# Shaping a minibinder against a HigB toxin

The target is a bacterial HigB family toxin, the toxic half of a type II toxin-antitoxin system. The site of interest spans several of its strands and the start of a neighboring helix.

Target sequence: MHIITHRRIVTAQQEHPQCASALEQWYRLCKKAEWRNFSELRKLFPSTDKVGDVFVFDIGGNKLRLIAAIHFNTGRVFVRAVLPHKEYDQGGWK

Starting minibinder, 87 residues: GVESLSDEEVARLYRRIERRFGPPFRDVIREEGMTPRSAVALFADIIEDDPEAISTLTVDDLEHYLGMLDDPRDARVMRRIIRRLRQ

The target's strands present His2, Ile4, Ala69, His71, Arg76 and Phe78, among others. The helix adds Arg7 and Arg8, while Thr5 and Thr74 sit in loops.

The structures and binding effects described here, however plausible, are computed and have not been measured. Every mutation is in the binder, and each variant is compared with the template, meaning the best design so far. The first template is the starting design, for which modelling finds no reliable placement on the target.

## The binder's helices and loops

What does p.Asp45Lys/p.Glu48Phe/p.Thr56Ser/p.Leu57Phe do to target engagement? The prediction is weaker engagement. Helix 3 loses two acids, while helix 4 and the following loop change more conservatively. Losing negative charge may be unhelpful near an arginine-rich site, but neither design docks reliably, and no single mutation can be blamed.

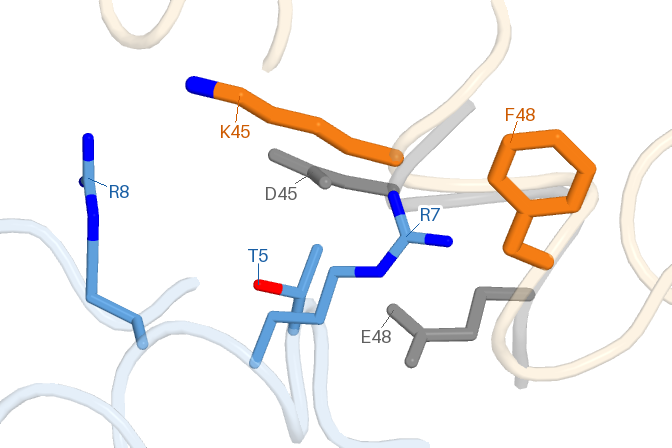
The p.Asp45Lys/p.Glu48Phe mutations near target Thr5, Arg7 and Arg8, with old side chains in gray, new ones in orange and target residues in blue. In every panel, a dashed line is a polar contact in that particular model; the description keeps to bonds found in a majority of the models.

If p.Asp45Lys/p.Glu48Val/p.Asp60Leu/p.Asp70Gln were the only difference from the template, would binding remain the same? No, it is expected to decrease. Four acids disappear from helix 3, helix 5 and the loop beyond. Charge is again a possible cause, though there are no dependable contacts to confirm it.

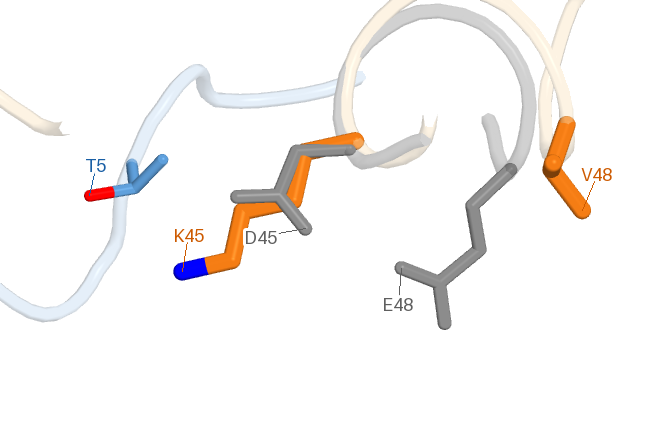
The p.Asp45Lys/p.Glu48Val mutations near target Thr5, with the old binder laid onto the new pose.

Would p.Asp70Glu hurt how the binder sticks to the target? No, the model suggests no real effect. This loop residue keeps its charge and gains one methylene group, and the binder's placement stays uncertain.

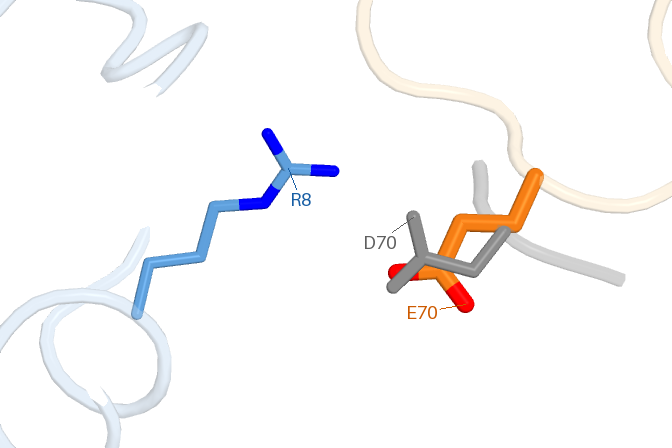
The p.Asp70Glu mutation with target Arg8.

Does p.Leu57Asp weaken or strengthen the association? It is predicted to weaken it. A hydrophobic residue in the loop after helix 4 becomes small and charged. The position may need nonpolar bulk, although no trustworthy complex is available to show this.

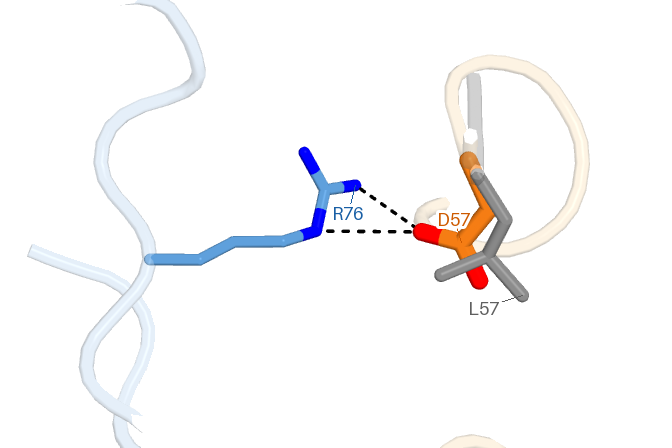
The p.Leu57Asp mutation with target Arg76.

Does p.Ile46Ser/p.Asp49Trp/p.Asp50Ser/p.Tyr65Asn bind more tightly or more loosely than the template? More loosely, by the calculation. Two large side chains in helices 3 and 5 become small and polar, and two acids around the end of helix 3 are lost. These effects cannot be separated, and the pose remains unresolved.

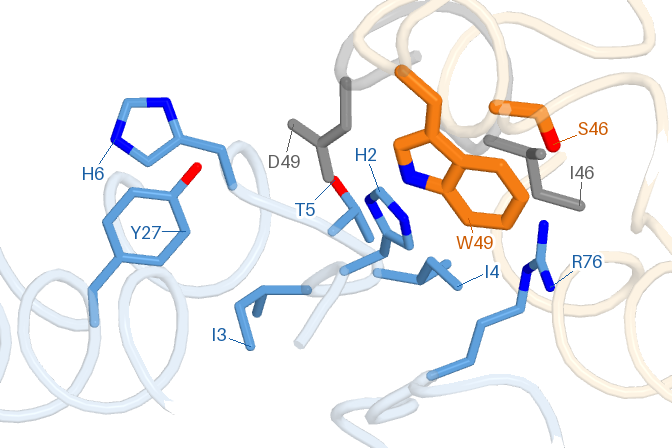
The p.Ile46Ser/p.Asp49Trp mutations with target His2 through His6, Tyr27 and Arg76.

What consequence would you expect from p.Met68Glu? Engagement is predicted to weaken. A flexible, nonpolar side chain in helix 5 becomes an acid. No reliable contacts explain the result, but it suggests that adding negative charge just anywhere is not enough.

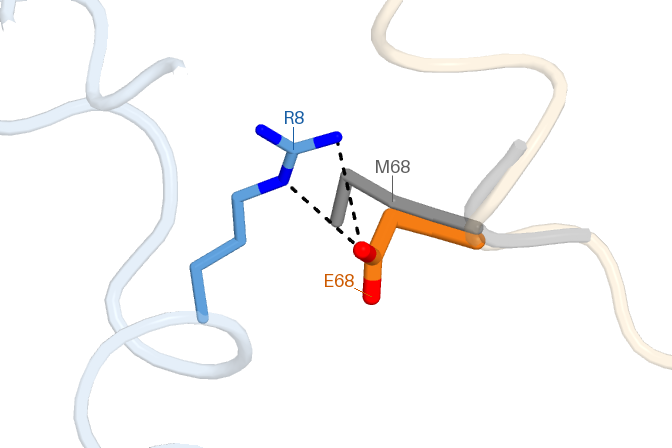
The p.Met68Glu mutation near target Arg8, with the old binder superimposed on the new pose.

With p.Asp60His as the only change, would binding stay the same? Yes, computed binding is about the same. Helix 5 trades an acid for an imidazole ring, and the binder still has no settled position. This particular charge seems to matter little in the starting design.

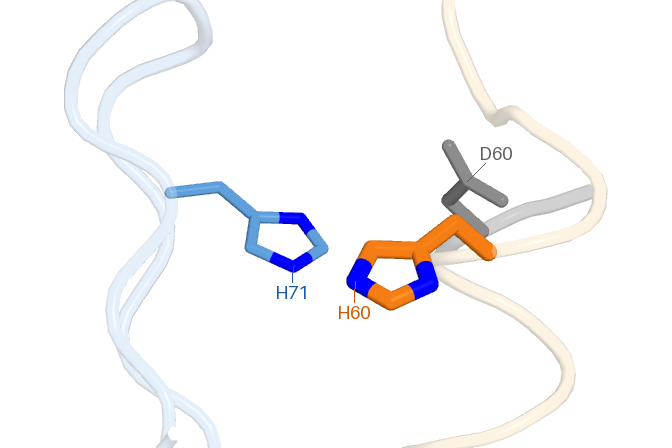
The p.Asp60His mutation with target His71.

## Along helix 3

Would p.Asp49Asn hurt the binder's hold? No, little effect is predicted. Asparagine removes a charge from helix 3 while keeping a similar size and the ability to form hydrogen bonds. Docking remains uncertain, and the starting design is still the template.

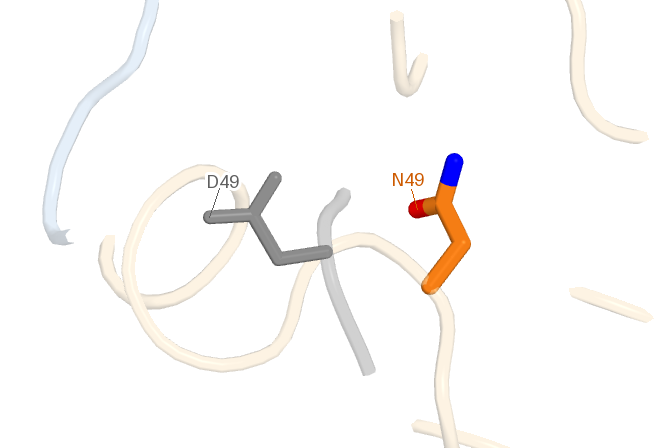
The p.Asp49Asn mutation, with the old binder laid onto the new pose and no target residue close enough to draw.

Does p.Asp45Glu weaken or strengthen the association? It strengthens it in the model, and this variant becomes the template. The binder now takes up a well-defined pose, in which its Glu45 rests against target Thr5 and forms a salt bridge with target Arg8. Since the charge is unchanged, the likely advantage is reach: one extra methylene may bring the carboxylate within range of the arginine.

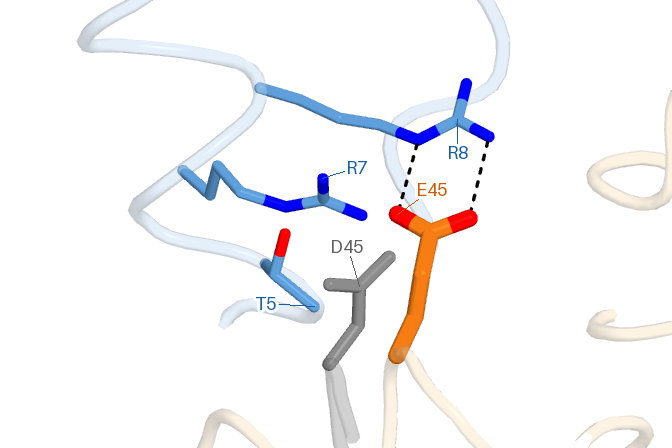
The p.Asp45Glu mutation with target Thr5, Arg7 and Arg8.

Can you tell whether p.Glu45Lys binds more tightly or more loosely than this template? Far more loosely, according to the prediction. The acid that pairs with target Arg8 becomes a positive side chain, and the defined pose is lost. Lysine has ample length, so position 45 appears to need negative charge as well as reach.

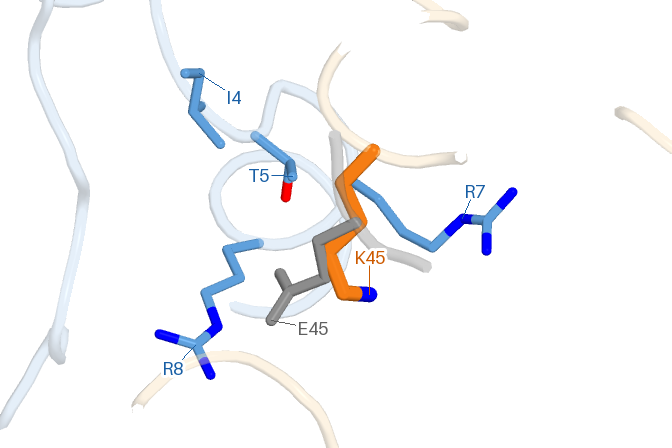
The p.Glu45Lys mutation with target Ile4, Thr5, Arg7 and Arg8.

How does p.Asp49Ser affect engagement? It is expected to weaken it. In the template, binder Asp49 hydrogen-bonds to target His2 and lies against target Thr5, whereas the serine variant has no reliable placement. Serine may be too short to do both jobs. The similarly sized asparagine is tolerated in place of aspartate, though only a design without a settled pose tests that.

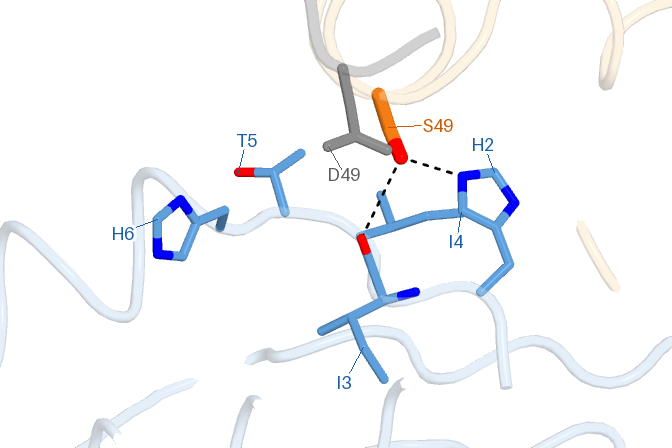
The p.Asp49Ser mutation with target His2 through His6.

## Around helix 5 and the target's strands

If p.Asp61His were the only difference, would binding hold steady? No, it is predicted to fall. Binder Asp61, in helix 5, hydrogen-bonds to target His71 and Thr74, forms a salt bridge with target Arg76 and touches target Phe78. With histidine, the pose becomes uncertain, plausibly because a mostly neutral ring cannot replace a carboxylate in this network.

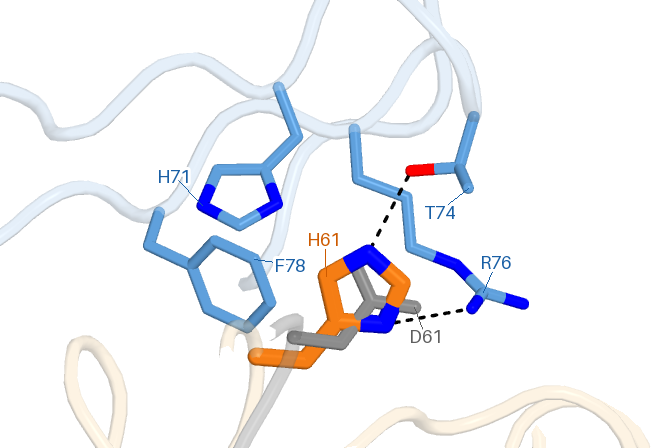
The p.Asp61His mutation with target His71, Thr74, Arg76 and Phe78.

Would p.Glu45Ala/p.Glu48Leu/p.Asp50Pro/p.Asp61Tyr hurt how the binder sticks? Yes, it is predicted to hurt badly, leaving no dependable pose. Binder Glu45, Glu48 and Asp61 pair with target Arg8, Arg7 and Arg76 respectively, while binder Asp50 only grazes target His2. Removing those salt bridges together is the likely cause, though each mutation's share is unknown.

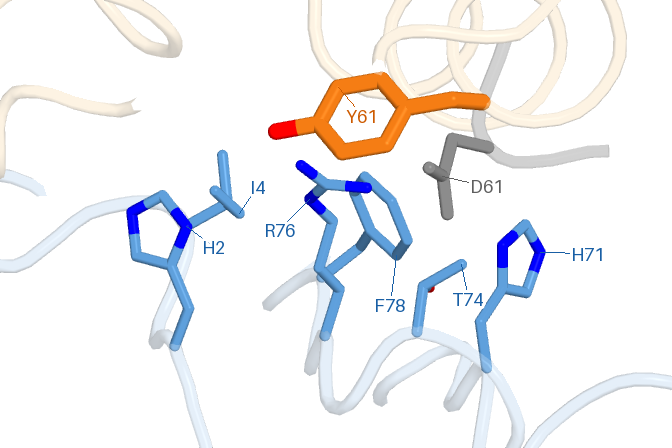
The p.Asp61Tyr mutation with target His2, Ile4, His71, Thr74, Arg76 and Phe78.

Does p.Ile46Leu/p.Ser55Ala/p.Asp61Glu/p.His64Met weaken or strengthen the association? The modelled association is stronger, and all four mutations enter the template. Binder Glu61 keeps the aspartate's polar network and also packs against target His71. Binder Met64 covers target Ala69, His71 and Phe78 as the histidine does, with a flexible, nonpolar chain that may fit better. In helix 3, Leu46 keeps the contact with target Ile4 and gains a backbone hydrogen bond to target His2. Position 55, in helix 4, makes no lasting contact either way.

The pose also shifts. Binder Glu45 switches from target Arg8 to Arg7, which binder Glu48 releases. Target Arg76 gains a backbone hydrogen bond with binder Ala53 and packing from binder Leu57. No one mutation can take the credit.

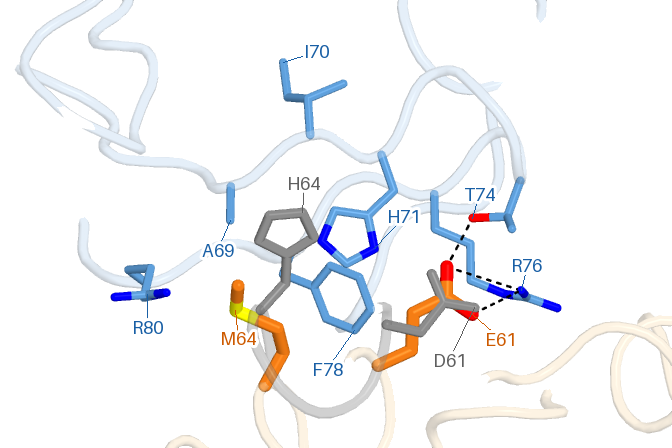
The p.Asp61Glu/p.His64Met mutations with target Ala69, His71, Thr74, Arg76 and Phe78 among the residues drawn.

Would you expect p.Met68Trp to bind more tightly or more loosely than the template? Much more loosely, in the computed result. Binder Met68 nestles among target Ile4, Arg8 and Phe78, and with tryptophan the binder no longer docks convincingly. Taken with the glutamate variant, this suggests a spot that suits a slim, nonpolar chain and accepts neither an acid nor a bulky ring.

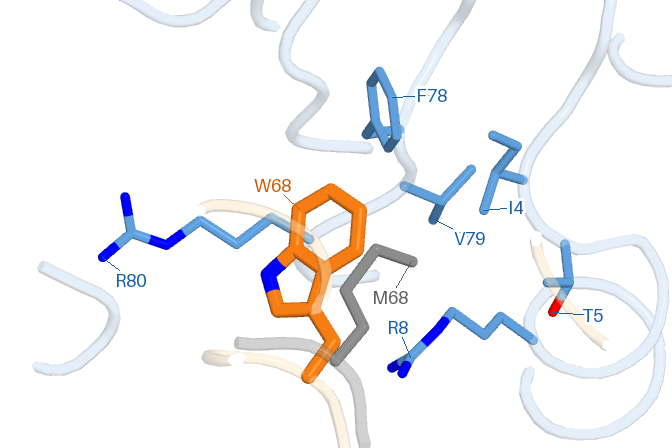
The p.Met68Trp mutation with target Ile4, Arg8, Phe78 and their neighbors.

What does p.Leu57Pro mean for engagement? The prediction is a weaker hold. Binder Leu57 leans on target Arg76, which proline hardly reaches. The backbone hydrogen bond between binder Ala53 and that arginine also goes, and a new one from binder Asp49 to target Tyr27 apparently does not compensate. Like aspartate, proline may lack the nonpolar reach this loop needs, and it may also constrain the backbone.

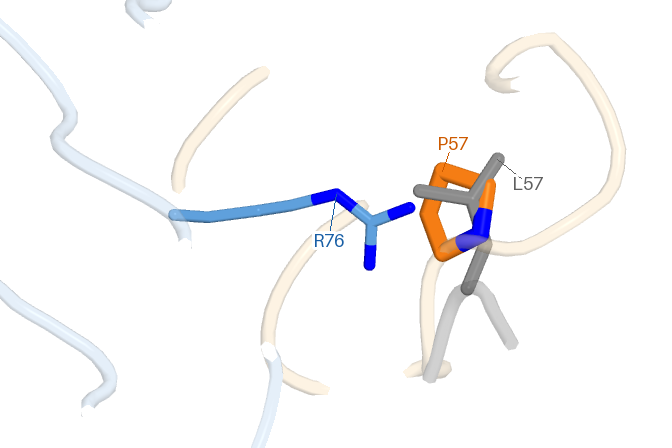
The p.Leu57Pro mutation with target Arg76.

If the template carried p.Glu45Asp/p.Ile47Val/p.Glu61Leu/p.Asp70Phe, would binding remain the same? No, predicted binding drops sharply and the placement becomes unreliable. The variant shortens binder Glu45 and removes the charge of binder Asp70, both partners of target Arg7. It also strips away the carboxylate that links binder Glu61 to target His71, Thr74 and Arg76. Binder Ile47 only brushes target His2, so the acids are the likelier explanation, though none is isolated here.

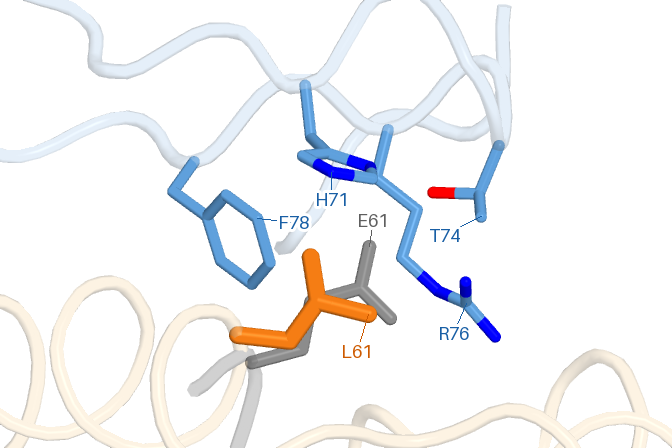
The p.Glu61Leu mutation with target His71, Thr74, Arg76 and Phe78.

Would p.Glu61Lys hurt the binder's hold? Yes, a large loss is predicted, with no stable placement found. Lysine cannot accept hydrogen bonds from target His71 and Thr74 as glutamate can, and it would put positive charge beside target Arg76. Together with the histidine variant, this points to a need for an acid at position 61.

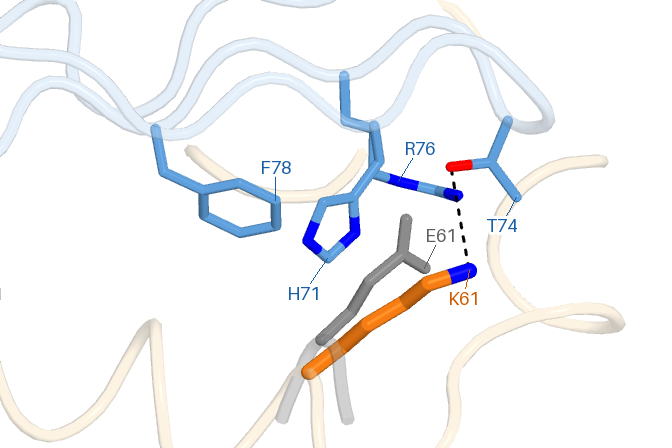
The p.Glu61Lys mutation with target His71, Thr74, Arg76 and Phe78.

## Helix 2

Does p.Glu32Ser weaken or strengthen the association? It greatly strengthens the predicted association, and the mutation is kept. Neither glutamate nor serine at this helix 2 position makes steady contact with the target, but the pose shifts. Binder Glu45 leaves target Arg7, packs and forms a salt bridge with target Arg8, and gains a hydrogen bond to target Thr5. The backbone hydrogen bonds from binder Leu46 and Ala53 are lost. The effect seems indirect, and the contacts do not reveal how serine produces it.

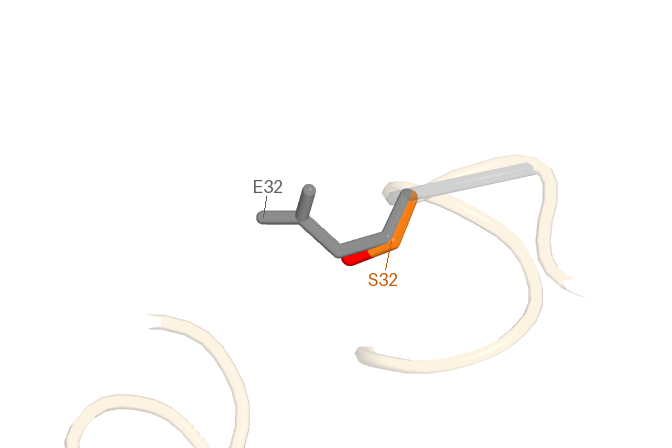
The p.Glu32Ser mutation, with the old binder laid onto the new pose and no target residue near enough to show.

## The interface as a whole

The best design overall carries p.Glu32Ser/p.Asp45Glu/p.Ile46Leu/p.Ser55Ala/p.Asp61Glu/p.His64Met. It is predicted to bind far better than the starting design, with a confidently modelled interface.

Final sequence: GVESLSDEEVARLYRRIERRFGPPFRDVIRESGMTPRSAVALFAELIEDDPEAIATLTVDELEMYLGMLDDPRDARVMRRIIRRLRQ

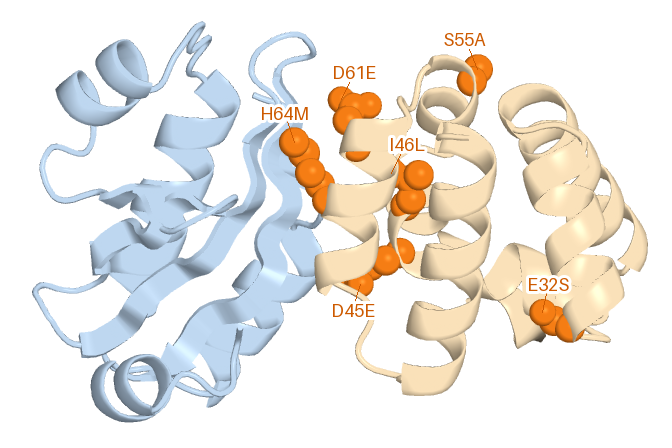
The final complex, with the target in pale blue, the binder in pale orange and side chains that differ from the start as orange spheres.

The predictions favor well-placed acids around a nonpolar center. Binder position 45 does best with glutamate, which reaches target Thr5 and Arg8. Position 61 calls for a carboxylate facing target His71, Thr74 and Arg76, and both aspartate and glutamate make those links. Binder Asp49 adds a hydrogen bond to target His2. The final model also pairs binder Glu48 with target Arg7 and binder Thr56 with target Arg76, though neither position is tested alone.

At the center, the models favor nonpolar packing over target Ile4 and Phe78. Binder Met68 touches both, Leu46 covers the isoleucine, and Leu57, Met64 and Tyr65 gather around the phenylalanine. Away from these contacts, serine is strongly preferred to glutamate at binder position 32, for reasons that remain unclear.

The binder changes that the predictions disfavor are lysine at 45 or 61, histidine at 61, serine at 49, aspartate or proline at 57, and glutamate or tryptophan at 68. Negative charge appears to help where it meets the target's arginines and hydrogen-bond donors, and to hurt where it replaces nonpolar packing.